The site on the DUF2087 domain-containing protein from Microbacteriaceae posed a problem of mixed chemistry. Its helices displayed aliphatic and aromatic side chains among numerous glutamates, so a binder had to cover nonpolar surface while accommodating the charges beside it. All structures and changes in binding described here came from computation, not experiment.

The target sequence was: MSKFRPRDEYEALVYVIEFLARRHPAIDEDVIVGIVAEELERTSSVTVRSYIPELVERNTRRRLRDSVTPTAH

The starting binder, a 124-residue nanobody, was: QVQLVESGGSLVQPGGSLRLSCAASGRTDDIAVYGWFRQAPGKEREFVAAINWDSGSTNYADSAKGRFTLSRDNTKNTVYLQMNSLKPDDTAVYYCAALDIYRENGRIRLSRYWGQGTQVTVSS

Computed backbone of the complex, before any changes:
């Protein structure tokens, strides 16, 4: 069983996912969650961890805006 | 997988207090965050509060600050939402949510879980 220990900055992700799902009602929520996971992975080298929820929200929002089907990215 | 069961929703008078519980069962080891959302009739579901399971750090919506307190009981995989100074505007179905963050084959995965909801009614 692989584990990923949560960090303090992650509590905002619950809000981020719901915020993005509300703004993109035509997109399946599981697709939004998948993109959030990818963007979270890309933050492994970010030094100031408290900005991670904002970075993930912003990068995910950009990807959703650029696509009718998020899997295109 | 993970099951979330809310309890504690009730009819209360304005100014009253109520405590909601959310008990998690199943494969709960990797749940990173628990949260509460609510949905009033005719409105979009909105964020209320979230707690990081390991650190206990909390985040509250502006509408909840100063009146609601989110806490945890590590021994029971349970979170609580203490709601004080309730107003008619707090009338909603309250949903518990959990966010599981884990690695599978070296990649970060997220899974969201929702409870069925518990009705809170604040009569005017």
């Amino acid at each position: 069983m692989s584990k990923f220990r949560p960090r303090d900055e992650y509590e905002a992700l619950v809000y981020v996912i719901e915020f993005l799902a509300r703004r993109h009602p035509a997109i399946d929520e599981d697709v939004i969650v998948g993109i959030v996971a990818e963007e979270l992975e890309r933050t492994s080298s970010v030094t100031v961890r408290s900005y991670i929820p904002e970075l993930v929200e912003r990068n995910t929002r950009r990807r959703l805006r650029d696509s009718v089907t998020p899997t295109a990215h | 997988q993970v099951q979330l069961v809310e309890s504690g929703g009730s009819l209360v008078q304005p100014g009253g207090s109520l405590r909601l519980s959310c008990a998690a069962s199943g494969r709960t080891d990797d749940i990173a965050v628990y949260g509460w959302f609510r949905q009033a009739p005719g409105k979009e579901r909105e964020f209320v509060a979230a707690i990081n399971w390991d650190s206990g750090s909390t985040n509250y919506a502006d509408s909840a600050k100063g009146r609601f307190t989110l806490s945890r009981d590590n021994t029971k995989n349970t979170v609580y939402l203490q709601m004080n100074s309730l107003k008619p505007d707090d009338t909603a179905v309250y949903y518990c949510a959990a966010l599981d963050i884990y690695r599978e084959n070296g990649r970060i995965r997220l899974s969201r879980y929702w409870g069925q909801g518990t009705q809170v009614t604040v009569s005017s």

Residues are numbered sequentially along each chain, not by an antibody convention. In the starting model, the binder's CDR3 lay across the target's nonpolar residues, CDR1 and CDR2 met the region around target E11, and framework residues added packing and salt bridges. Each variant was built on, and compared with, the best design up to that point, termed the template.

With L99H and I101V in CDR3, computed binding went down sharply. L99 had rested against target L13, V14 and I17, and I101 against F4 and Y10, but the variant could not be placed reliably. A polar imidazole and a shorter side chain may both have suited this hydrophobic surface poorly.

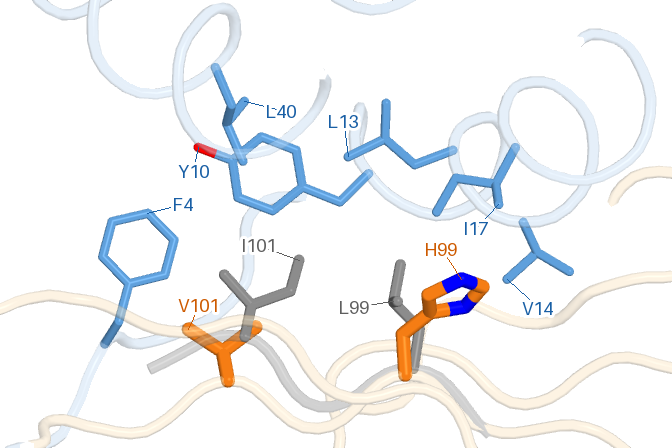
L99H and I101V are overlaid on the template's pose near target Y10, L13 and V14, with old side chains gray, new ones orange and target residues blue. The close-ups each come from a single predicted structure, whose polar contacts are dashed; some don't hold up in repeat predictions, and the text doesn't count them.

The combination of D29E, R103K and L110M left predicted binding essentially unchanged. Methionine kept the leucine's contacts with target V33, V36 and A37, and position 29 remained peripheral. K103 lost the arginine's contacts with target F4 and E41, but binder R107 formed a salt bridge to E41, perhaps compensating. The template was retained.

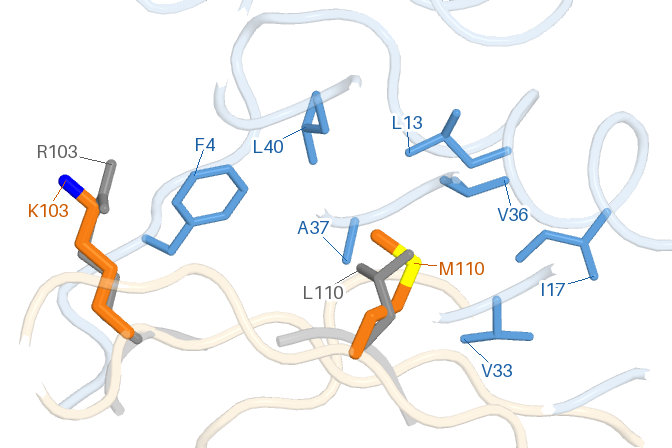
L110M and R103K are shown with target F4, V33, V36 and A37.

S57A in CDR2 performed on a par with the template in silico and was not adopted. Removing the hydroxyl eliminated a hydrogen bond to target E11, leaving alanine only grazing D8 and E11. That bond apparently contributed little.

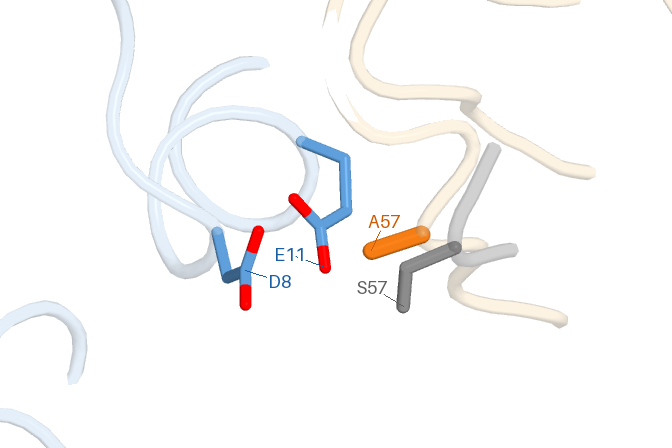
S57A is shown beside target D8 and E11.

L110K was predicted to diminish binding severely, and no dependable complex emerged. The leucine had occupied the patch formed by target V33, V36 and A37. Since methionine had been tolerated there, the likely difficulty was lysine's charge, which these side chains could not neutralize.

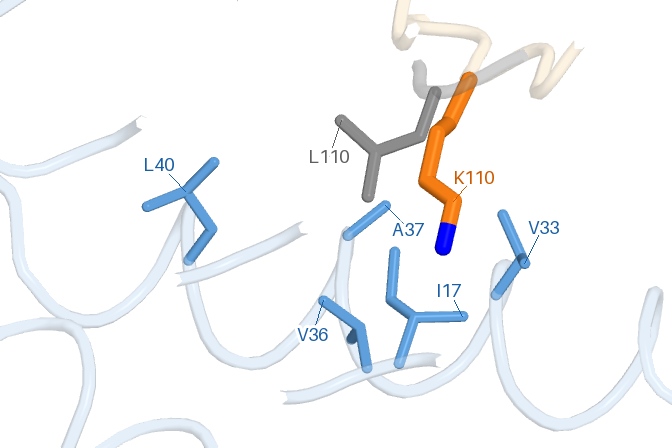
L110K is overlaid on the template's pose at target V33, V36 and A37.

A variant carrying S57N, I101W and G106K underperformed badly in silico. In the template, S57 bonded to target E11, I101 contacted F4 and Y10, and G106 skirted E41. The indole may have been difficult to accommodate, but without a reliable model no single substitution could be blamed.

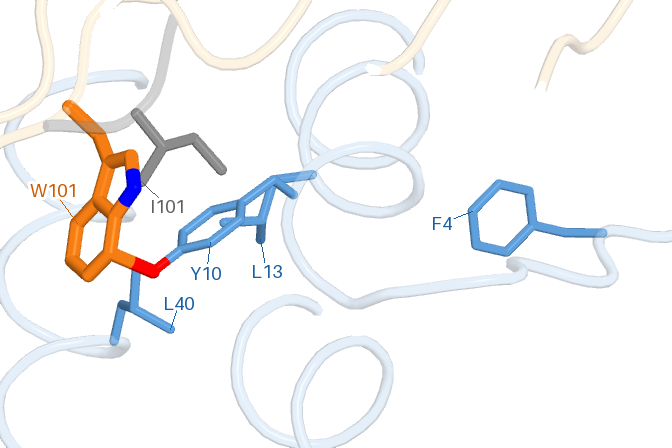
I101W is shown with target F4, Y10, L13 and L40.

L99Q with I101L also sent computed binding far down, leaving the binder's position uncertain. Glutamine, like histidine, introduced polarity where leucine had met target L13, V14 and I17. This suggested a nonpolar preference at 99, although the target Y10 contact at 101 had been altered both times.

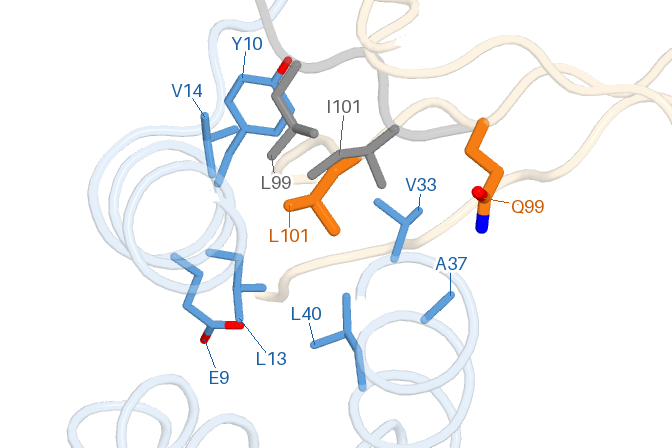
L99Q and I101L are shown near target Y10, L13 and V14.

D30Y, A50Q and D54N together were predicted to weaken binding greatly, with no well-defined arrangement. The aspartates had contacted target K3 and P6, while A50 lay at the edge of E11. Crowding by glutamine was one possible cause, but the old contacts did not settle the matter.

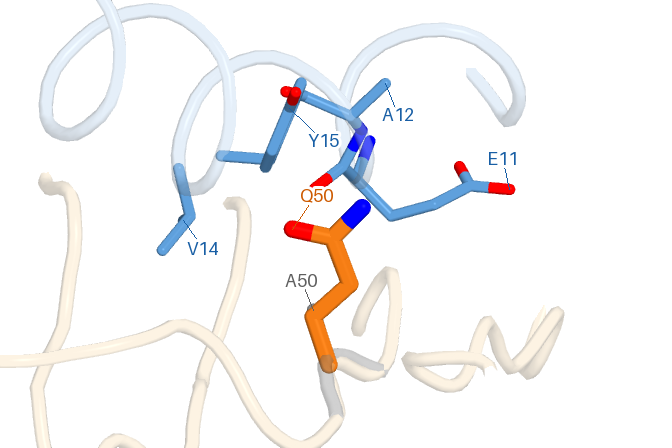
A50Q is overlaid on the template's pose near target E11, V14 and Y15.

Computed binding fell steeply with R112A, which yielded no trustworthy complex. This CDR3 arginine had both covered target I17 and V33 and formed salt bridges with E18 and E29. A methyl group could presumably replace neither function.

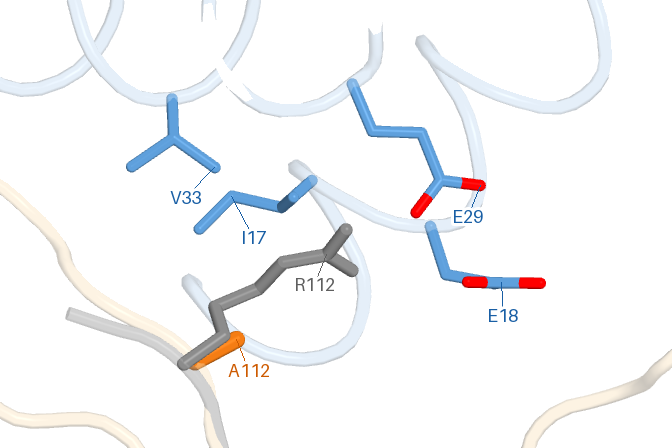
R112A is overlaid on the template's pose among target I17, E18, E29 and V33.

R112Y likewise underperformed by a wide margin in silico, without a settled binding mode. Tyrosine offered bulk but no positive charge, and its rigid ring may have fitted poorly where arginine had stretched over target I17 and V33.

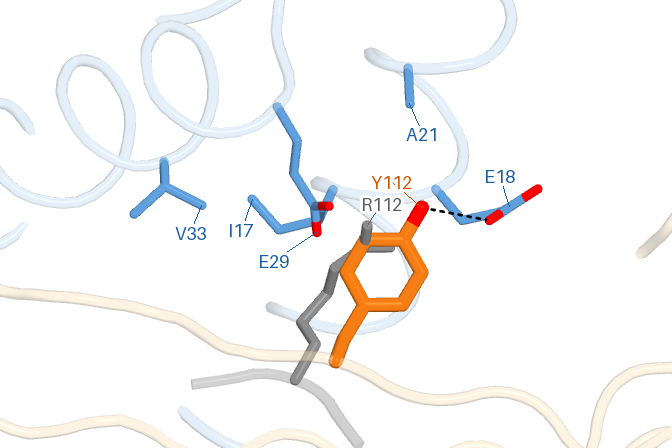
R112Y is shown with target I17, E18, E29 and V33.

R112L was predicted to boost binding and became the template. Leucine kept the contact with target I17 while giving up V33 and both salt bridges. Binder W114 now lay against E18 and hydrogen-bonded to E29, and binder R45 gained a backbone hydrogen bond with R22, although L99 lost target V14 and L110 lost target V33. Charge at 112 was therefore dispensable in the model. Taken together, these substitutions implied a need for aliphatic bulk over I17, which leucine and the stem of arginine supplied but alanine and tyrosine did not.

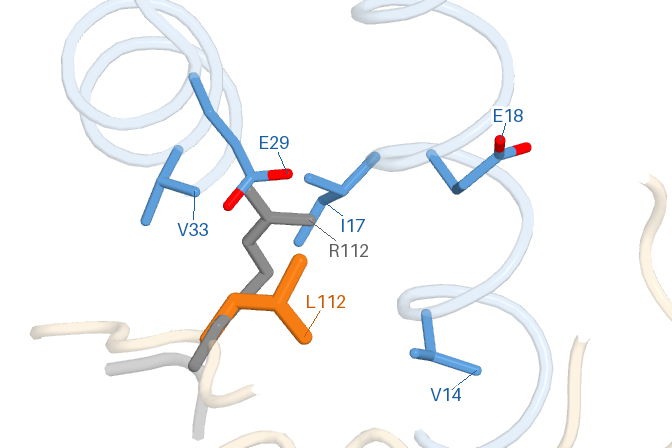
R112L is shown with target V14, I17, E18, E29 and V33.

On this template, I101L, I108F and S111I drove computed binding down heavily and left the complex unresolved. I101 had contacted target Y10, S111 had brushed V33, and I108 had lain against L40 and E41, with a backbone hydrogen bond to the latter. All the replacements were hydrophobic, which pointed to shape as the problem.

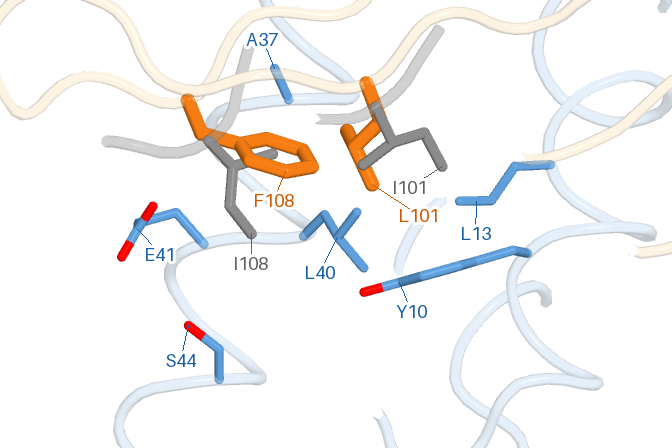
I108F and I101L are overlaid on the template's pose near target Y10, L40 and E41.

The variant with D29T, V33A and I101Y outperformed the template in silico and replaced it. T29 made no lasting contact. Binder A33 kept target Y10 but released E11 and V14, while Y101 preserved the contact with Y10. Binder L99 gained Y10 and regained V14, and N52 formed a hydrogen bond to E11. Shrinking position 33 may have let its neighbors settle closer, though the individual contributions were not separated.

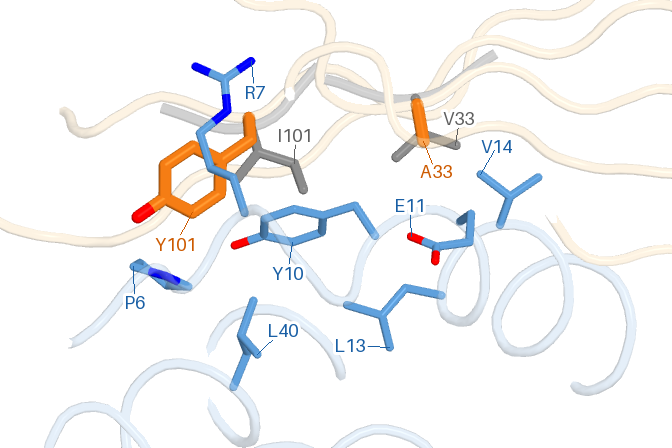
V33A and I101Y are shown around target Y10, E11 and V14.

Adding I51L and S57A made no appreciable difference to computed binding, and neither was kept. Position 51 remained at the fringe of target E11, and the loss of the serine's hydrogen bond to that residue again appeared harmless.

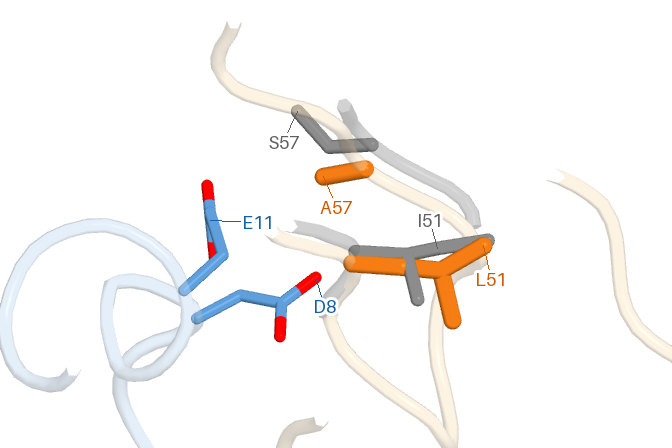
S57A and I51L are shown near target D8 and E11.

Computed binding went up with Y102L and R103W, and both entered the template. Neither residue at 102 engaged the target persistently. At 103, a salt bridge to target E41 was exchanged for tryptophan packing against F4, a plausible aromatic pairing. Target R5 also gained contacts with binder A32 and Y101 and a salt bridge with D54, while N52 lost its hydrogen bond to the target R7 backbone. The gain may have reflected a better hold on the target's N-terminal loop, but it belonged to the pair.

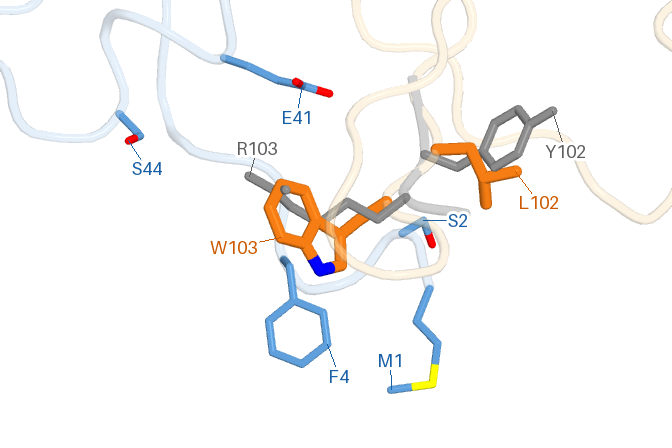
R103W and Y102L are shown with target F4 and E41.

G35F in CDR1 was predicted to diminish binding drastically, and no credible complex was obtained. The glycine had only just reached target V14. Its sparse contact probably did not signal room for a phenyl ring.

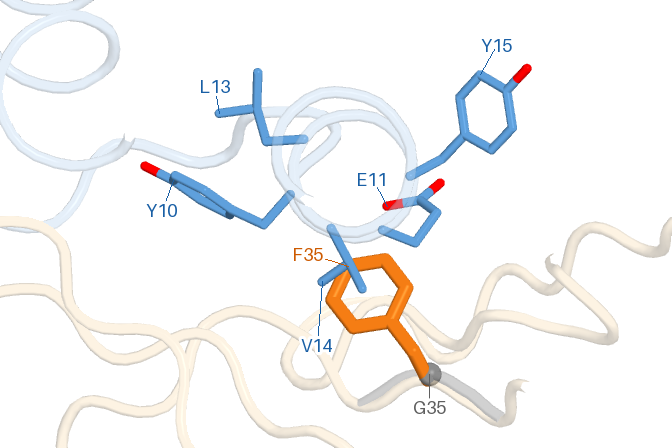
G35F is overlaid on the template's pose near target Y10, V14 and Y15.

A50P, I108L and L110I together fell far short of the template in silico, with no reliable placement. The original residues had contacted target E11, L40 and E41, and V36 and A37, respectively. Proline may have distorted the binder's strand, or the altered branching may have spoiled CDR3 packing.

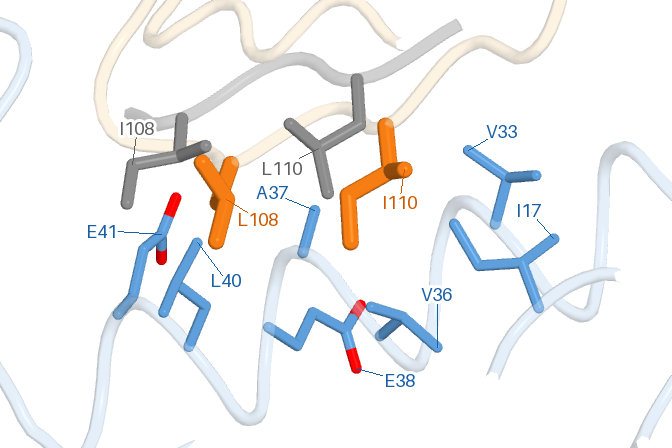
I108L and L110I are overlaid on the template's pose near target V36, A37, L40 and E41.

L110K, applied to the current template, again lowered computed binding markedly and gave no convincing complex. The leucine still covered target V36 and A37, so placing a charge on that nonpolar patch remained the likely penalty.

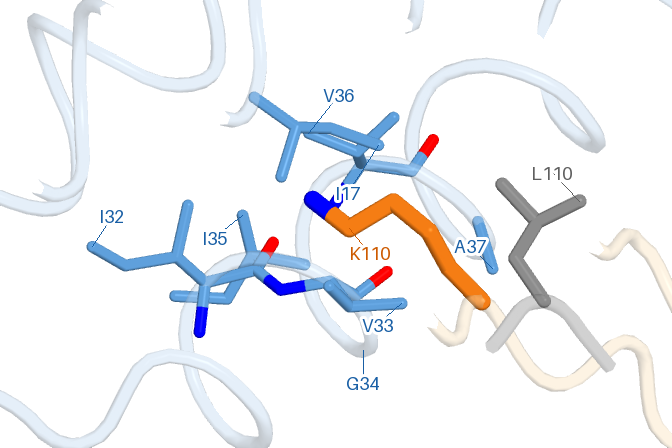
L110K is overlaid on the template's pose near target V33, V36 and A37.

The best design carried D29T, V33A, I101Y, Y102L, R103W and R112L. It was predicted to bind far better than the starting nanobody, through a confidently modelled interface.

Its sequence was: QVQLVESGGSLVQPGGSLRLSCAASGRTTDIAAYGWFRQAPGKEREFVAAINWDSGSTNYADSAKGRFTLSRDNTKNTVYLQMNSLKPDDTAVYYCAALDYLWENGRIRLSLYWGQGTQVTVSS

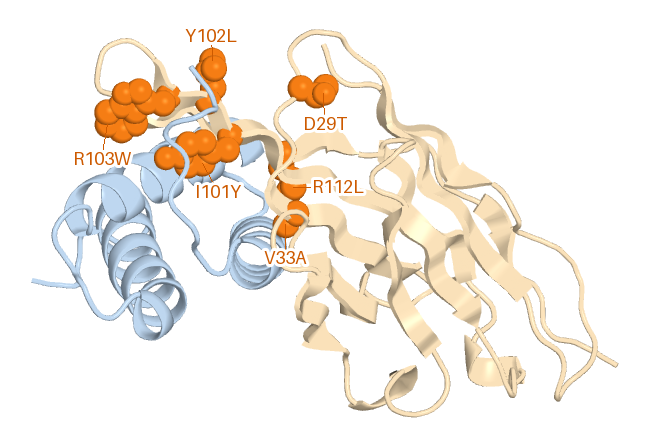
The final complex is shown with the target pale blue, the binder pale orange and side chains differing from the start as orange spheres.

For this target, the predictions favored a closely fitted, nonpolar CDR3: leucine at 112 over target I17, leucine or methionine at 110 against V36 and A37, and retention of L99 on Y10 and V14 and of I108 on L40 and E41. Aromatics at 101 and 103, facing target Y10 and F4, and alanine at 33 were favored as parts of combined substitutions. Binder E44, R45, D54 and R107 supplied complementary charges to target R22, E18, R5 and E41, whereas the hydroxyl at 57 and the charge at 112 were expendable. The predictions argued against lysine at 110, alanine or tyrosine at 112 and a bulky ring at 35, and less conclusively against polar residues at 99 or replacement of A50 and I108.